# Editing a minibinder against AcuB

The target is the acetoin utilization protein AcuB from Deferribacterales, possibly a single domain of it: MFVKDWMTKNVITVFPDTKIDTAAYIMLSKNIKHLPVVNSEKELLGIVVKSDIREVMPESTIDKKEDLSDKKPVFVKDIMSNEVVSINENDTLEDALLFIYQGRIGALPVVDDVNRVVGIISRYDILKAMVAIMGLEEPGSRVDVVLEDRPGMLELLAKEFKELDINIISVIVSNTGDKKRIVSIRFDGLFKHKVEEHLKSKGFKIYYPWKS

The starting design is a 71-residue helical minibinder: METLEEKVEKILEKPDFSYEELAELYKEAKEEGKDILFFAYARAVLRKIRKKNPGYPEFWVLKHEIKKLYN

Computed backbone of the complex, before any changes:
Amino acid sequence: MFVKDWMTKNVITVFPDTKIDTAAYIMLSKNIKHLPVVNSEKELLGIVVKSDIREVMPESTIDKKEDLSDKKPVFVKDIMSNEVVSINENDTLEDALLFIYQGRIGALPVVDDVNRVVGIISRYDILKAMVAIMGLEEPGSRVDVVLEDRPGMLELLAKEFKELDINIISVIVSNTGDKKRIVSIRFDGLFKHKVEEHLKSKGFKIYYPWKS
Amino acid sequence: METLEEKVEKILEKPDFSYEELAELYKEAKEEGKDILFFAYARAVLRKIRKKNPGYPEFWVLKHEIKKLYN
Repeated sequence: MFVKDWMTKNVITVFPDTKIDTAAYIMLSKNIKHLPVVNSEKELLGIVVKSDIREVMPESTIDKKEDLSDKKPVFVKDIMSNEVVSINENDTLEDALLFIYQGRIGALPVVDDVNRVVGIISRYDILKAMVAIMGLEEPGSRVDVVLEDRPGMLELLAKEFKELDINIISVIVSNTGDKKRIVSIRFDGLFKHKVEEHLKSKGFKIYYPWKS
Repeated sequence: METLEEKVEKILEKPDFSYEELAELYKEAKEEGKDILFFAYARAVLRKIRKKNPGYPEFWVLKHEIKKLYN
């Protein structure tokens, strides 16, 4: 899964000499929180976010009639972040996830190989992608299986689904930290009881969170 | 004045680049709160270099080696 598959392609950008009032209006009217700042060739120069504007403007609409400060910010370039974390459209979704998470970033500008802005990817876009990857909108069932943390254990589990002729929707492997892994399988149909009984009969241990 | 991106590019463009040199730059960047920017630049530079030199390490290998040397 790649950034270009989940990014917002219809990204609205501004210029460094765009007035802050104009950027605020764009954010309000389009219901967006992030504006990449570009030059005339759409090359990424920075980013401005709604919270940055809110911090310099909440009193400026009132204070414009009584403005006593010559240092009031006027243009996007005055408040933009010009050391901006961006990502390539062909980078993996996992890379975008890590940059957003580790950097506490709300959204990443997406660029092509020549640094031109081609989209934006948000925390919400990542959540949408996770819902899709996990198959959460598909009808089906789930089982959680405890496996030893050694090679070949997942193959043993997958053979049983083949034997049952049941299609797997998603597989998630989590680490329990005690040389064991919980494998969570989402699968086709309403066959939960059948799958659980079959796996138990083959010696697999089913994880139930209420039995801890 | 060299930017962090230019410093990262300069190191990685060497055919025999040093992970130790990268780790030193990473340490400097992290002290300034720019560790995420450092890795973002490293990924972007590696993408360009690997198009011409597919034998260069993938980003996750580079990140692992830098983190290992930093600790």

The target site combines hydrophobic side chains (Val85, Leu98, Phe99) with polar ones (Asn88, Gln102) and several acids (Glu83, Asp91, Glu94, Asp95, Asp113). The binder initially meets it with helix 3. Every target residue discussed is numbered 83 or higher, and lower numbers belong to the binder.

All structures and outcomes here are computed, as none of these binders has been made or assayed. Each variant is built from the running best, initially the starting design, and compared with it.

## Variant 1: A40W/R47H/K63N

Binder Ala40 rests against target Phe99, Arg47 touches Asn88 and forms a salt bridge with Asp91, and Lys63 in helix 4 grazes Gln102. The variant is predicted to be deleterious. It has no reliable placement on the target, so explanations are tentative: tryptophan may crowd the space alanine occupies, and histidine may weaken the charge pairing.

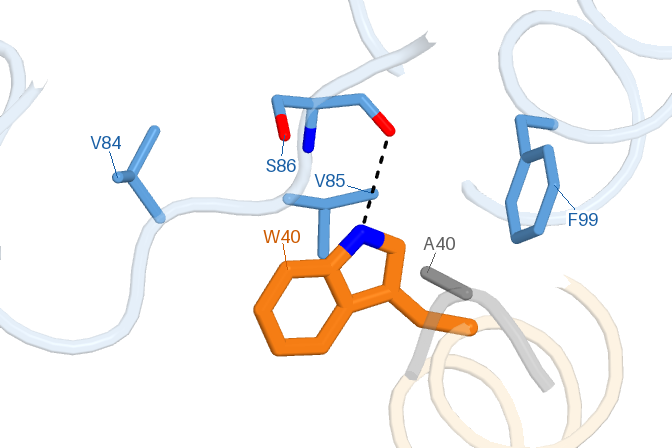
A40W beside target Val85, Ser86 and Phe99, with the old side chain gray, the new one orange and target residues blue. Each close-up shows one of several predicted models, with close polar atoms joined by dashes; only those that persist from model to model count as bonds in the text.

## Variant 2: A40N/K63Y

These edits again replace Ala40, on target Phe99, and Lys63, just within reach of Gln102. The pair is predicted to be beneficial and becomes the running best. Asn40 lies against Val85 and Phe99 and hydrogen-bonds to the Ser86 backbone, while Tyr63 contacts Leu98 and hydrogen-bonds to Gln102. Binder Phe59 also gains Leu98 and Phe99, though Ile36 loses Phe99 and Arg43 its bridge to Asp95. Both new residues combine packing with a hydrogen bond, so either could account for the gain.

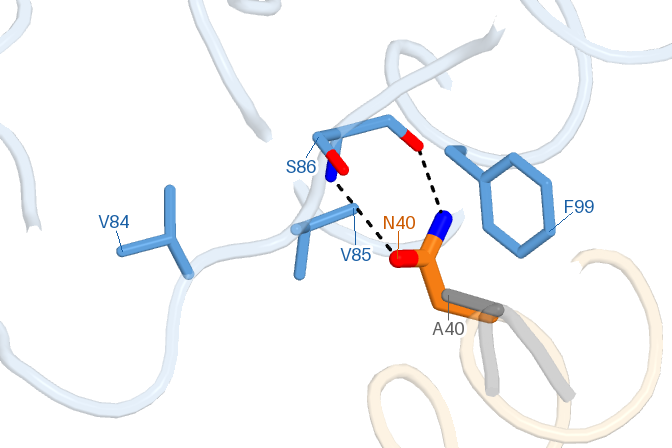
A40N with target Val84, Val85, Ser86 and Phe99.

## Variant 3: N40S/R47F

Asn40 touches target Val85, Ser86 and Phe99. Arg47 now contacts Asn88 and Asn90 and pairs with Asp91 and Asp113. Replacing both is predicted to be deleterious. Ser40 keeps the backbone hydrogen bond without the packing, Phe47 touches only Asn90, and Tyr63 loses its bond to Gln102. Serine may be too small, and phenylalanine offers the acids no complementary charge.

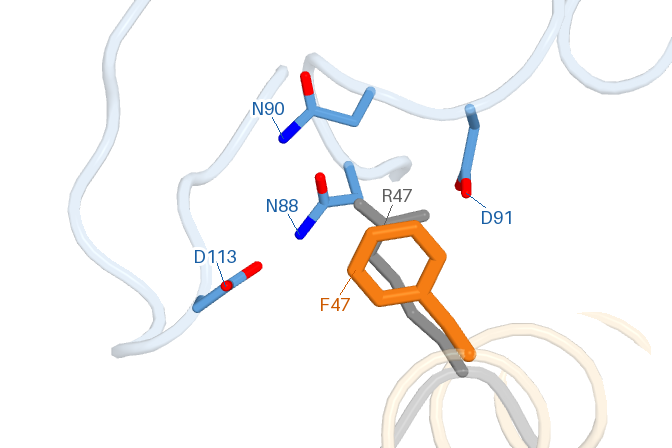
R47F with target Asn88, Asn90, Asp91 and Asp113.

## Variant 4: I36M/R43L/F59L

In helix 3, Ile36 contacts target Val85, Gln102 and Gly103, while Arg43 touches Ile87 and Phe99 and pairs with Asp91. In helix 4, Phe59 covers Leu98 and Phe99. Together the edits are predicted to be beneficial, and all are carried forward.

Met36 trades Val85 for Leu98 and Phe99, Leu43 lies against Asp91, Asp95 and Phe99, and Leu59 keeps its predecessor's partners. Binder Phe39 gains Leu98, and Trp60 switches its hydrogen bond from Asp95 to the Glu94 backbone. Better hydrophobic fit around Leu98 and Phe99 plausibly outweighs the lost polar contacts, which include the Arg43–Asp91 and Arg47–Asp113 salt bridges.

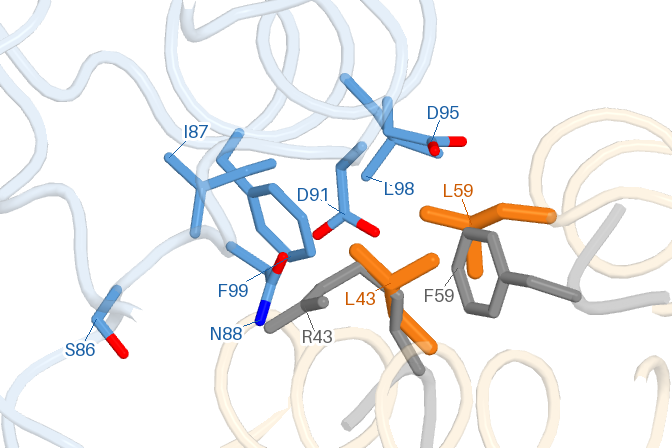
R43L/F59L with target Asp91, Asp95, Leu98 and Phe99.

## Variant 5: R47E/L59R/Y63R

Arg47 pairs with target Asp91, Leu59 covers Leu98 and Phe99, and Tyr63 engages Leu98 and Gln102. This set is predicted to be strongly deleterious, and no dependable complex emerges. Glutamate probably repels Asp91, while the arginines would bring charge onto a hydrophobic patch.

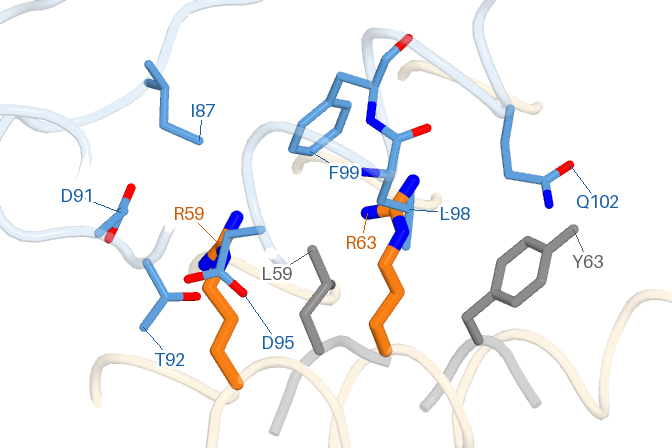
L59R/Y63R laid onto the earlier design's pose, near target Asp95, Leu98, Phe99 and Gln102.

## Variant 6: M36I/N40A/R47H

Met36 spans target Leu98, Phe99, Gln102 and Gly103, Asn40 bonds to Ser86, and Arg47 pairs with Asp91. Restoring two starting residues while adding histidine is predicted to be strongly deleterious. The binder's position becomes uncertain, perhaps because packing, a backbone hydrogen bond and a salt bridge are all compromised at once.

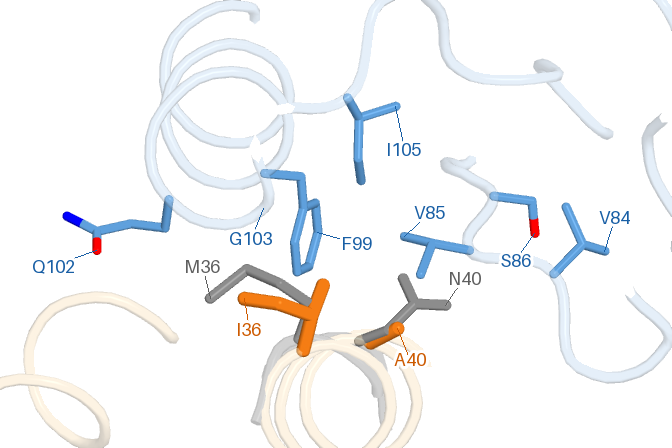
M36I/N40A with target Val85, Ser86, Phe99, Gln102 and Gly103.

## Variant 7: E5K/E9K/L69I

Glu5 and Glu9 in helix 1 and Leu69 in helix 4 make no consistent contact with the target. The variant is predicted to be beneficial and takes over as the running best. The new residues also stay off the interface, although Leu59 gains contact with target Asp95. The contacts do little to explain the result. A more positive binder may suit this acidic site, or the helices may settle differently.

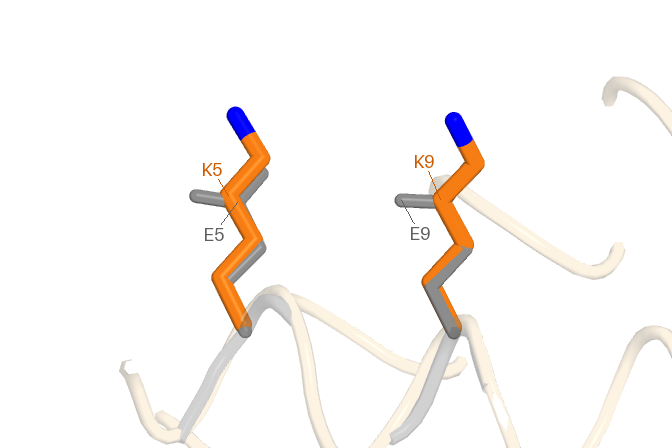
E5K/E9K, with no target residue close enough to draw.

## Variant 8: M36A/F39L/L59T

Met36, Phe39 and Leu59 all press against target Leu98 and Phe99. Shrinking them together is predicted to be strongly deleterious. Leu39 still reaches both residues, but Ala36 and Thr59 only brush the target, Asn40 loses Phe99, and Trp60 loses Glu94. A new salt bridge from Lys51 to Asp113 apparently cannot make up for the thinner hydrophobic cover.

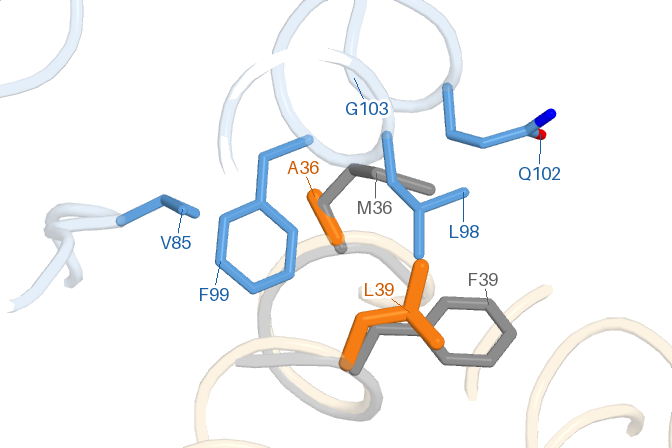
M36A/F39L with target Val85, Leu98, Phe99, Gln102 and Gly103.

## Variant 9: L37M/F39D

In helix 3, Leu37 touches target Glu83 and Val85, and Phe39 sits on Leu98 and Phe99. The edits are predicted to be strongly deleterious, leaving no trustworthy binding arrangement. The cost of burying aspartate against nonpolar side chains is a likely cause, though Met37 may contribute.

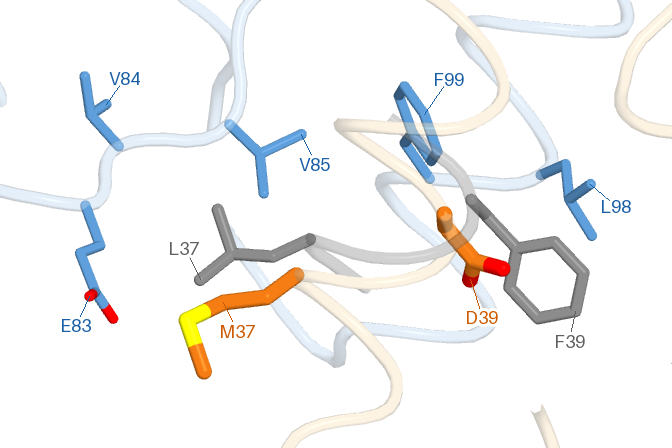
L37M/F39D with target Glu83, Val85, Leu98 and Phe99.

## Variant 10: K34Y/F39A/L43V

Lys34 forms a salt bridge with target Glu83, Phe39 covers Leu98 and Phe99, and Leu43 meets Asp91, Asp95 and Phe99. This combination is predicted to be strongly deleterious. Its contacts cannot be assigned with confidence, but removing a charge pair while shortening two packing residues probably leaves too little to hold the helix on the target.

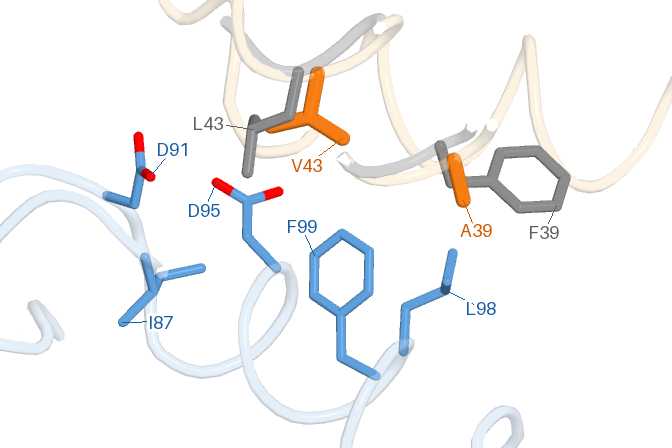
F39A/L43V laid onto the earlier design's pose, near target Asp91, Asp95, Leu98 and Phe99.

## Variant 11: L43I/L59M/Y63L

Leu43 and Leu59 share target Asp95 and Phe99, Leu59 and Tyr63 share Leu98, and Tyr63 bonds to Gln102. The variant is predicted to be strongly deleterious. Ile43 keeps the same partners, but Leu63 cannot make tyrosine's hydrogen bond. Met59, Met36 and Phe39 all lack contact with Leu98, and Leu37 loses Val85. The new residues are all hydrophobic, which suggests that shape and the tyrosine hydroxyl matter too.

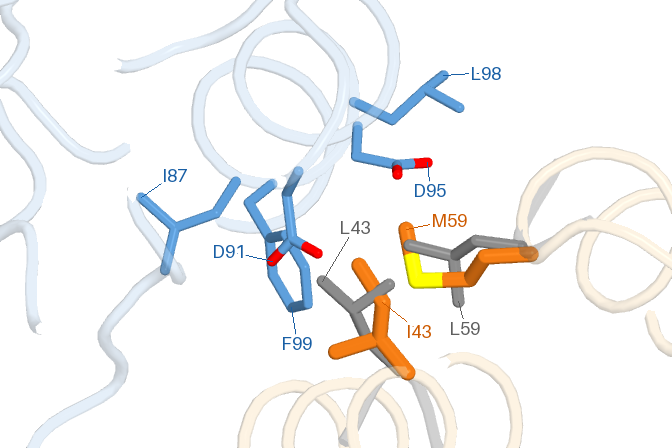
L43I/L59M with target Ile87, Asp91, Asp95, Leu98 and Phe99.

## Variant 12: E31K/F39W

Glu31 in helix 2 has no regular target partner, whereas Phe39 lies on Leu98 and Phe99. The pair is predicted to be neutral, so the running best stands. Lys31 stays off the interface, and Trp39 keeps both contacts, suggesting room for a larger aromatic ring. Any gain may be offset as binder Glu58 approaches the like-charged Glu94 and Leu37 loses Val85.

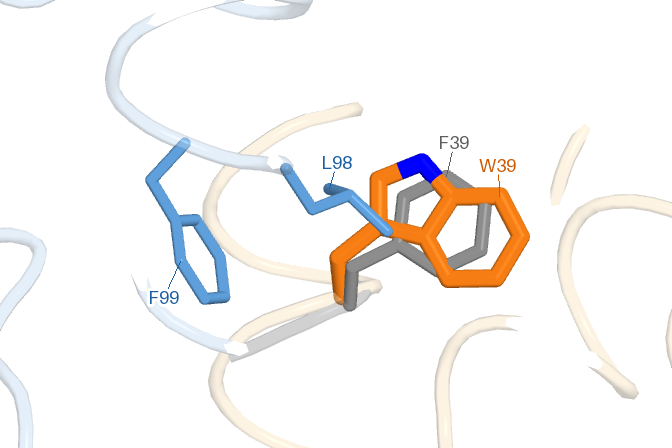
F39W with target Leu98 and Phe99.

## Variant 13: L43P/R47M/Y63R

Leu43 contacts target Asp91, Asp95 and Phe99, Arg47 pairs with Asp91, and Tyr63 engages Leu98 and Gln102. These replacements are predicted to be strongly deleterious, with no well-defined docking. Proline probably distorts helix 3, and the other edits remove a positive charge beside Asp91 and an aromatic ring beside Leu98.

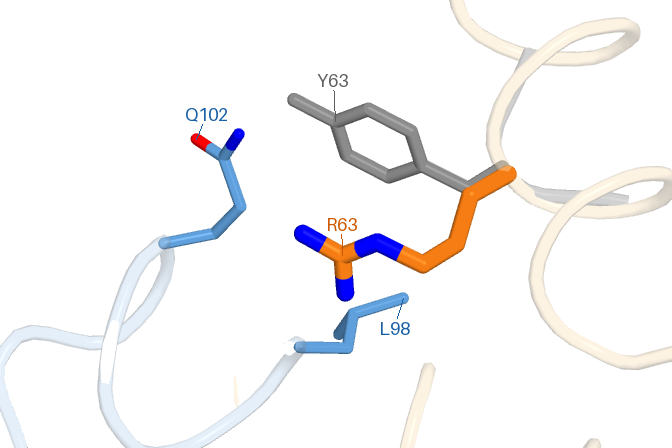
Y63R laid onto the earlier design's pose, near target Leu98 and Gln102.

## Variant 14: D16G/V45I

Neither Asp16, in a loop, nor Val45, in helix 3, holds a lasting target contact. Changing them is predicted to be neutral, and the edits are not kept. Gly16 and Ile45 likewise stay clear of the target, consistent with an unchanged interface.

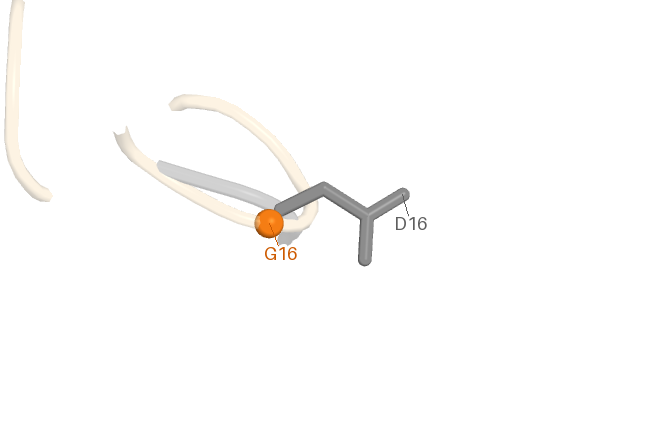
D16G, with no target residue near enough to show.

## Variant 15: F39L/N40T/L43F

Phe39, Asn40 and Leu43 all touch target Phe99, with Phe39 also on Leu98 and Asn40 bonded to Ser86. The result is predicted to be strongly deleterious. Phe43 retains leucine's partners, but Thr40 only skims the surface and lacks the backbone bond. Despite new contacts elsewhere, Leu98 slips away from binder positions 36, 39 and 59. The redistributed bulk may shift the binder off that part of the patch.

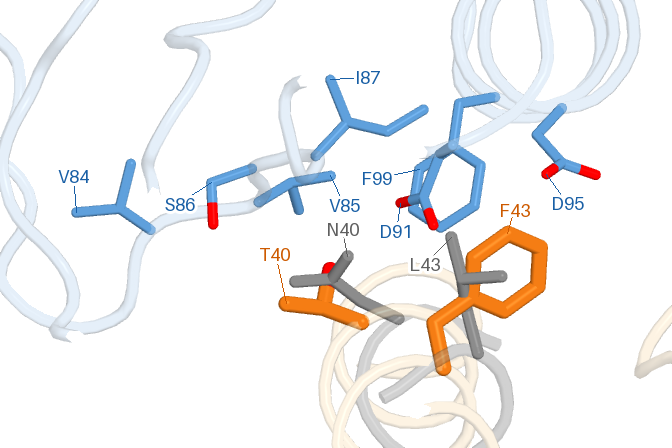
N40T/L43F with target Val85, Ser86, Asp91, Asp95 and Phe99.

## Variant 16: E32K/R47H/L62V

Arg47 touches target Asn88 and pairs with Asp91, while Glu32 in helix 2 and Leu62 in helix 4 lack stable target contacts. The set is predicted to be deleterious. His47 contacts Asn88 and Asn90 and hydrogen-bonds to Asp91 and Asp113, but the salt bridge is gone. Mostly uncharged histidine probably suits these acids less well, although indirect effects of Lys32 and Val62 remain possible.

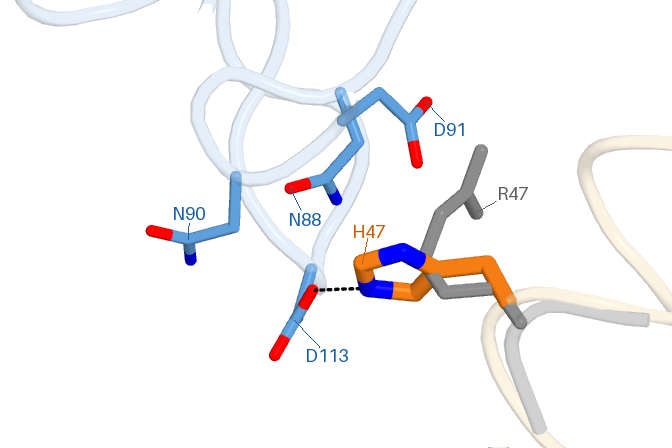
R47H with target Asn88, Asn90, Asp91 and Asp113.

## Variant 17: N40H/L43V/Y63D

Asn40 meets target Val85, Ser86 and Phe99, Leu43 spans Asp91, Asp95 and Phe99, and Tyr63 lies on Leu98 and Gln102. The edits are predicted to be strongly deleterious. His40 and Asp63 preserve the hydrogen bonds to Ser86 and Gln102 but lose Phe99 and Leu98, respectively. Val43 keeps only Phe99, Met36 and Phe39 leave Leu98, and Trp60 loses its backbone bond. The surviving hydrogen bonds seem insufficient without the surrounding packing.

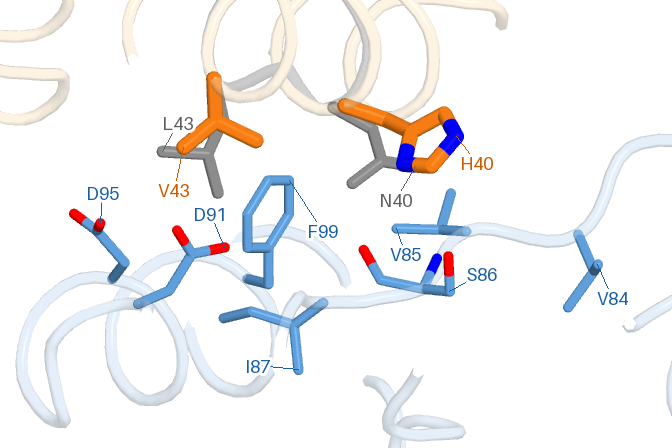
N40H/L43V with target Val85, Ser86, Asp91, Asp95 and Phe99.

## The overall best design

Variant 7 is the overall best and is predicted to be far better than the start. It carries E5K/E9K/I36M/A40N/R43L/F59L/K63Y/L69I.

Its sequence is: METLKEKVKKILEKPDFSYEELAELYKEAKEEGKDMLFFNYALAVLRKIRKKNPGYPELWVLYHEIKKIYN

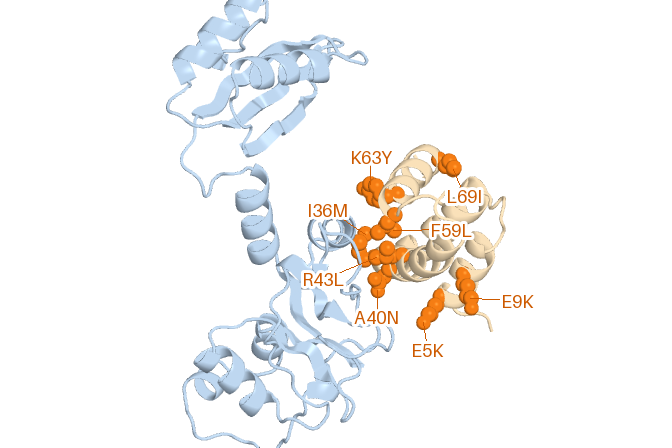
The final complex, with the target pale blue, the binder pale orange and side chains that differ from the start as orange spheres.

## What this target wants from a binder

The predictions favor close hydrophobic cover of target Leu98 and Phe99 by binder helices 3 and 4. That cover comes from methionine at 36, an aromatic ring at 39 (phenylalanine, with tryptophan apparently tolerated) and leucines at 43 and 59.

Around this patch, they favor side chains that both pack and hydrogen-bond: Asn40 to the target's Ser86 backbone, Tyr63 to Gln102, and the unedited Trp60 to the Glu94 backbone. At the acidic edges, Arg47 pairs with Asp91 and Lys34 with Glu83, while Leu37 rests on Glu83 and Val85. Extra positive charge on helix 1 may also help.

The predictions disfavor small or charged residues over the hydrophobic patch, proline within helix 3, and replacement of Arg47. Even conservative swaps fare poorly in variants that uncover Leu98. Because every variant combines edits, these preferences for individual positions remain inferences.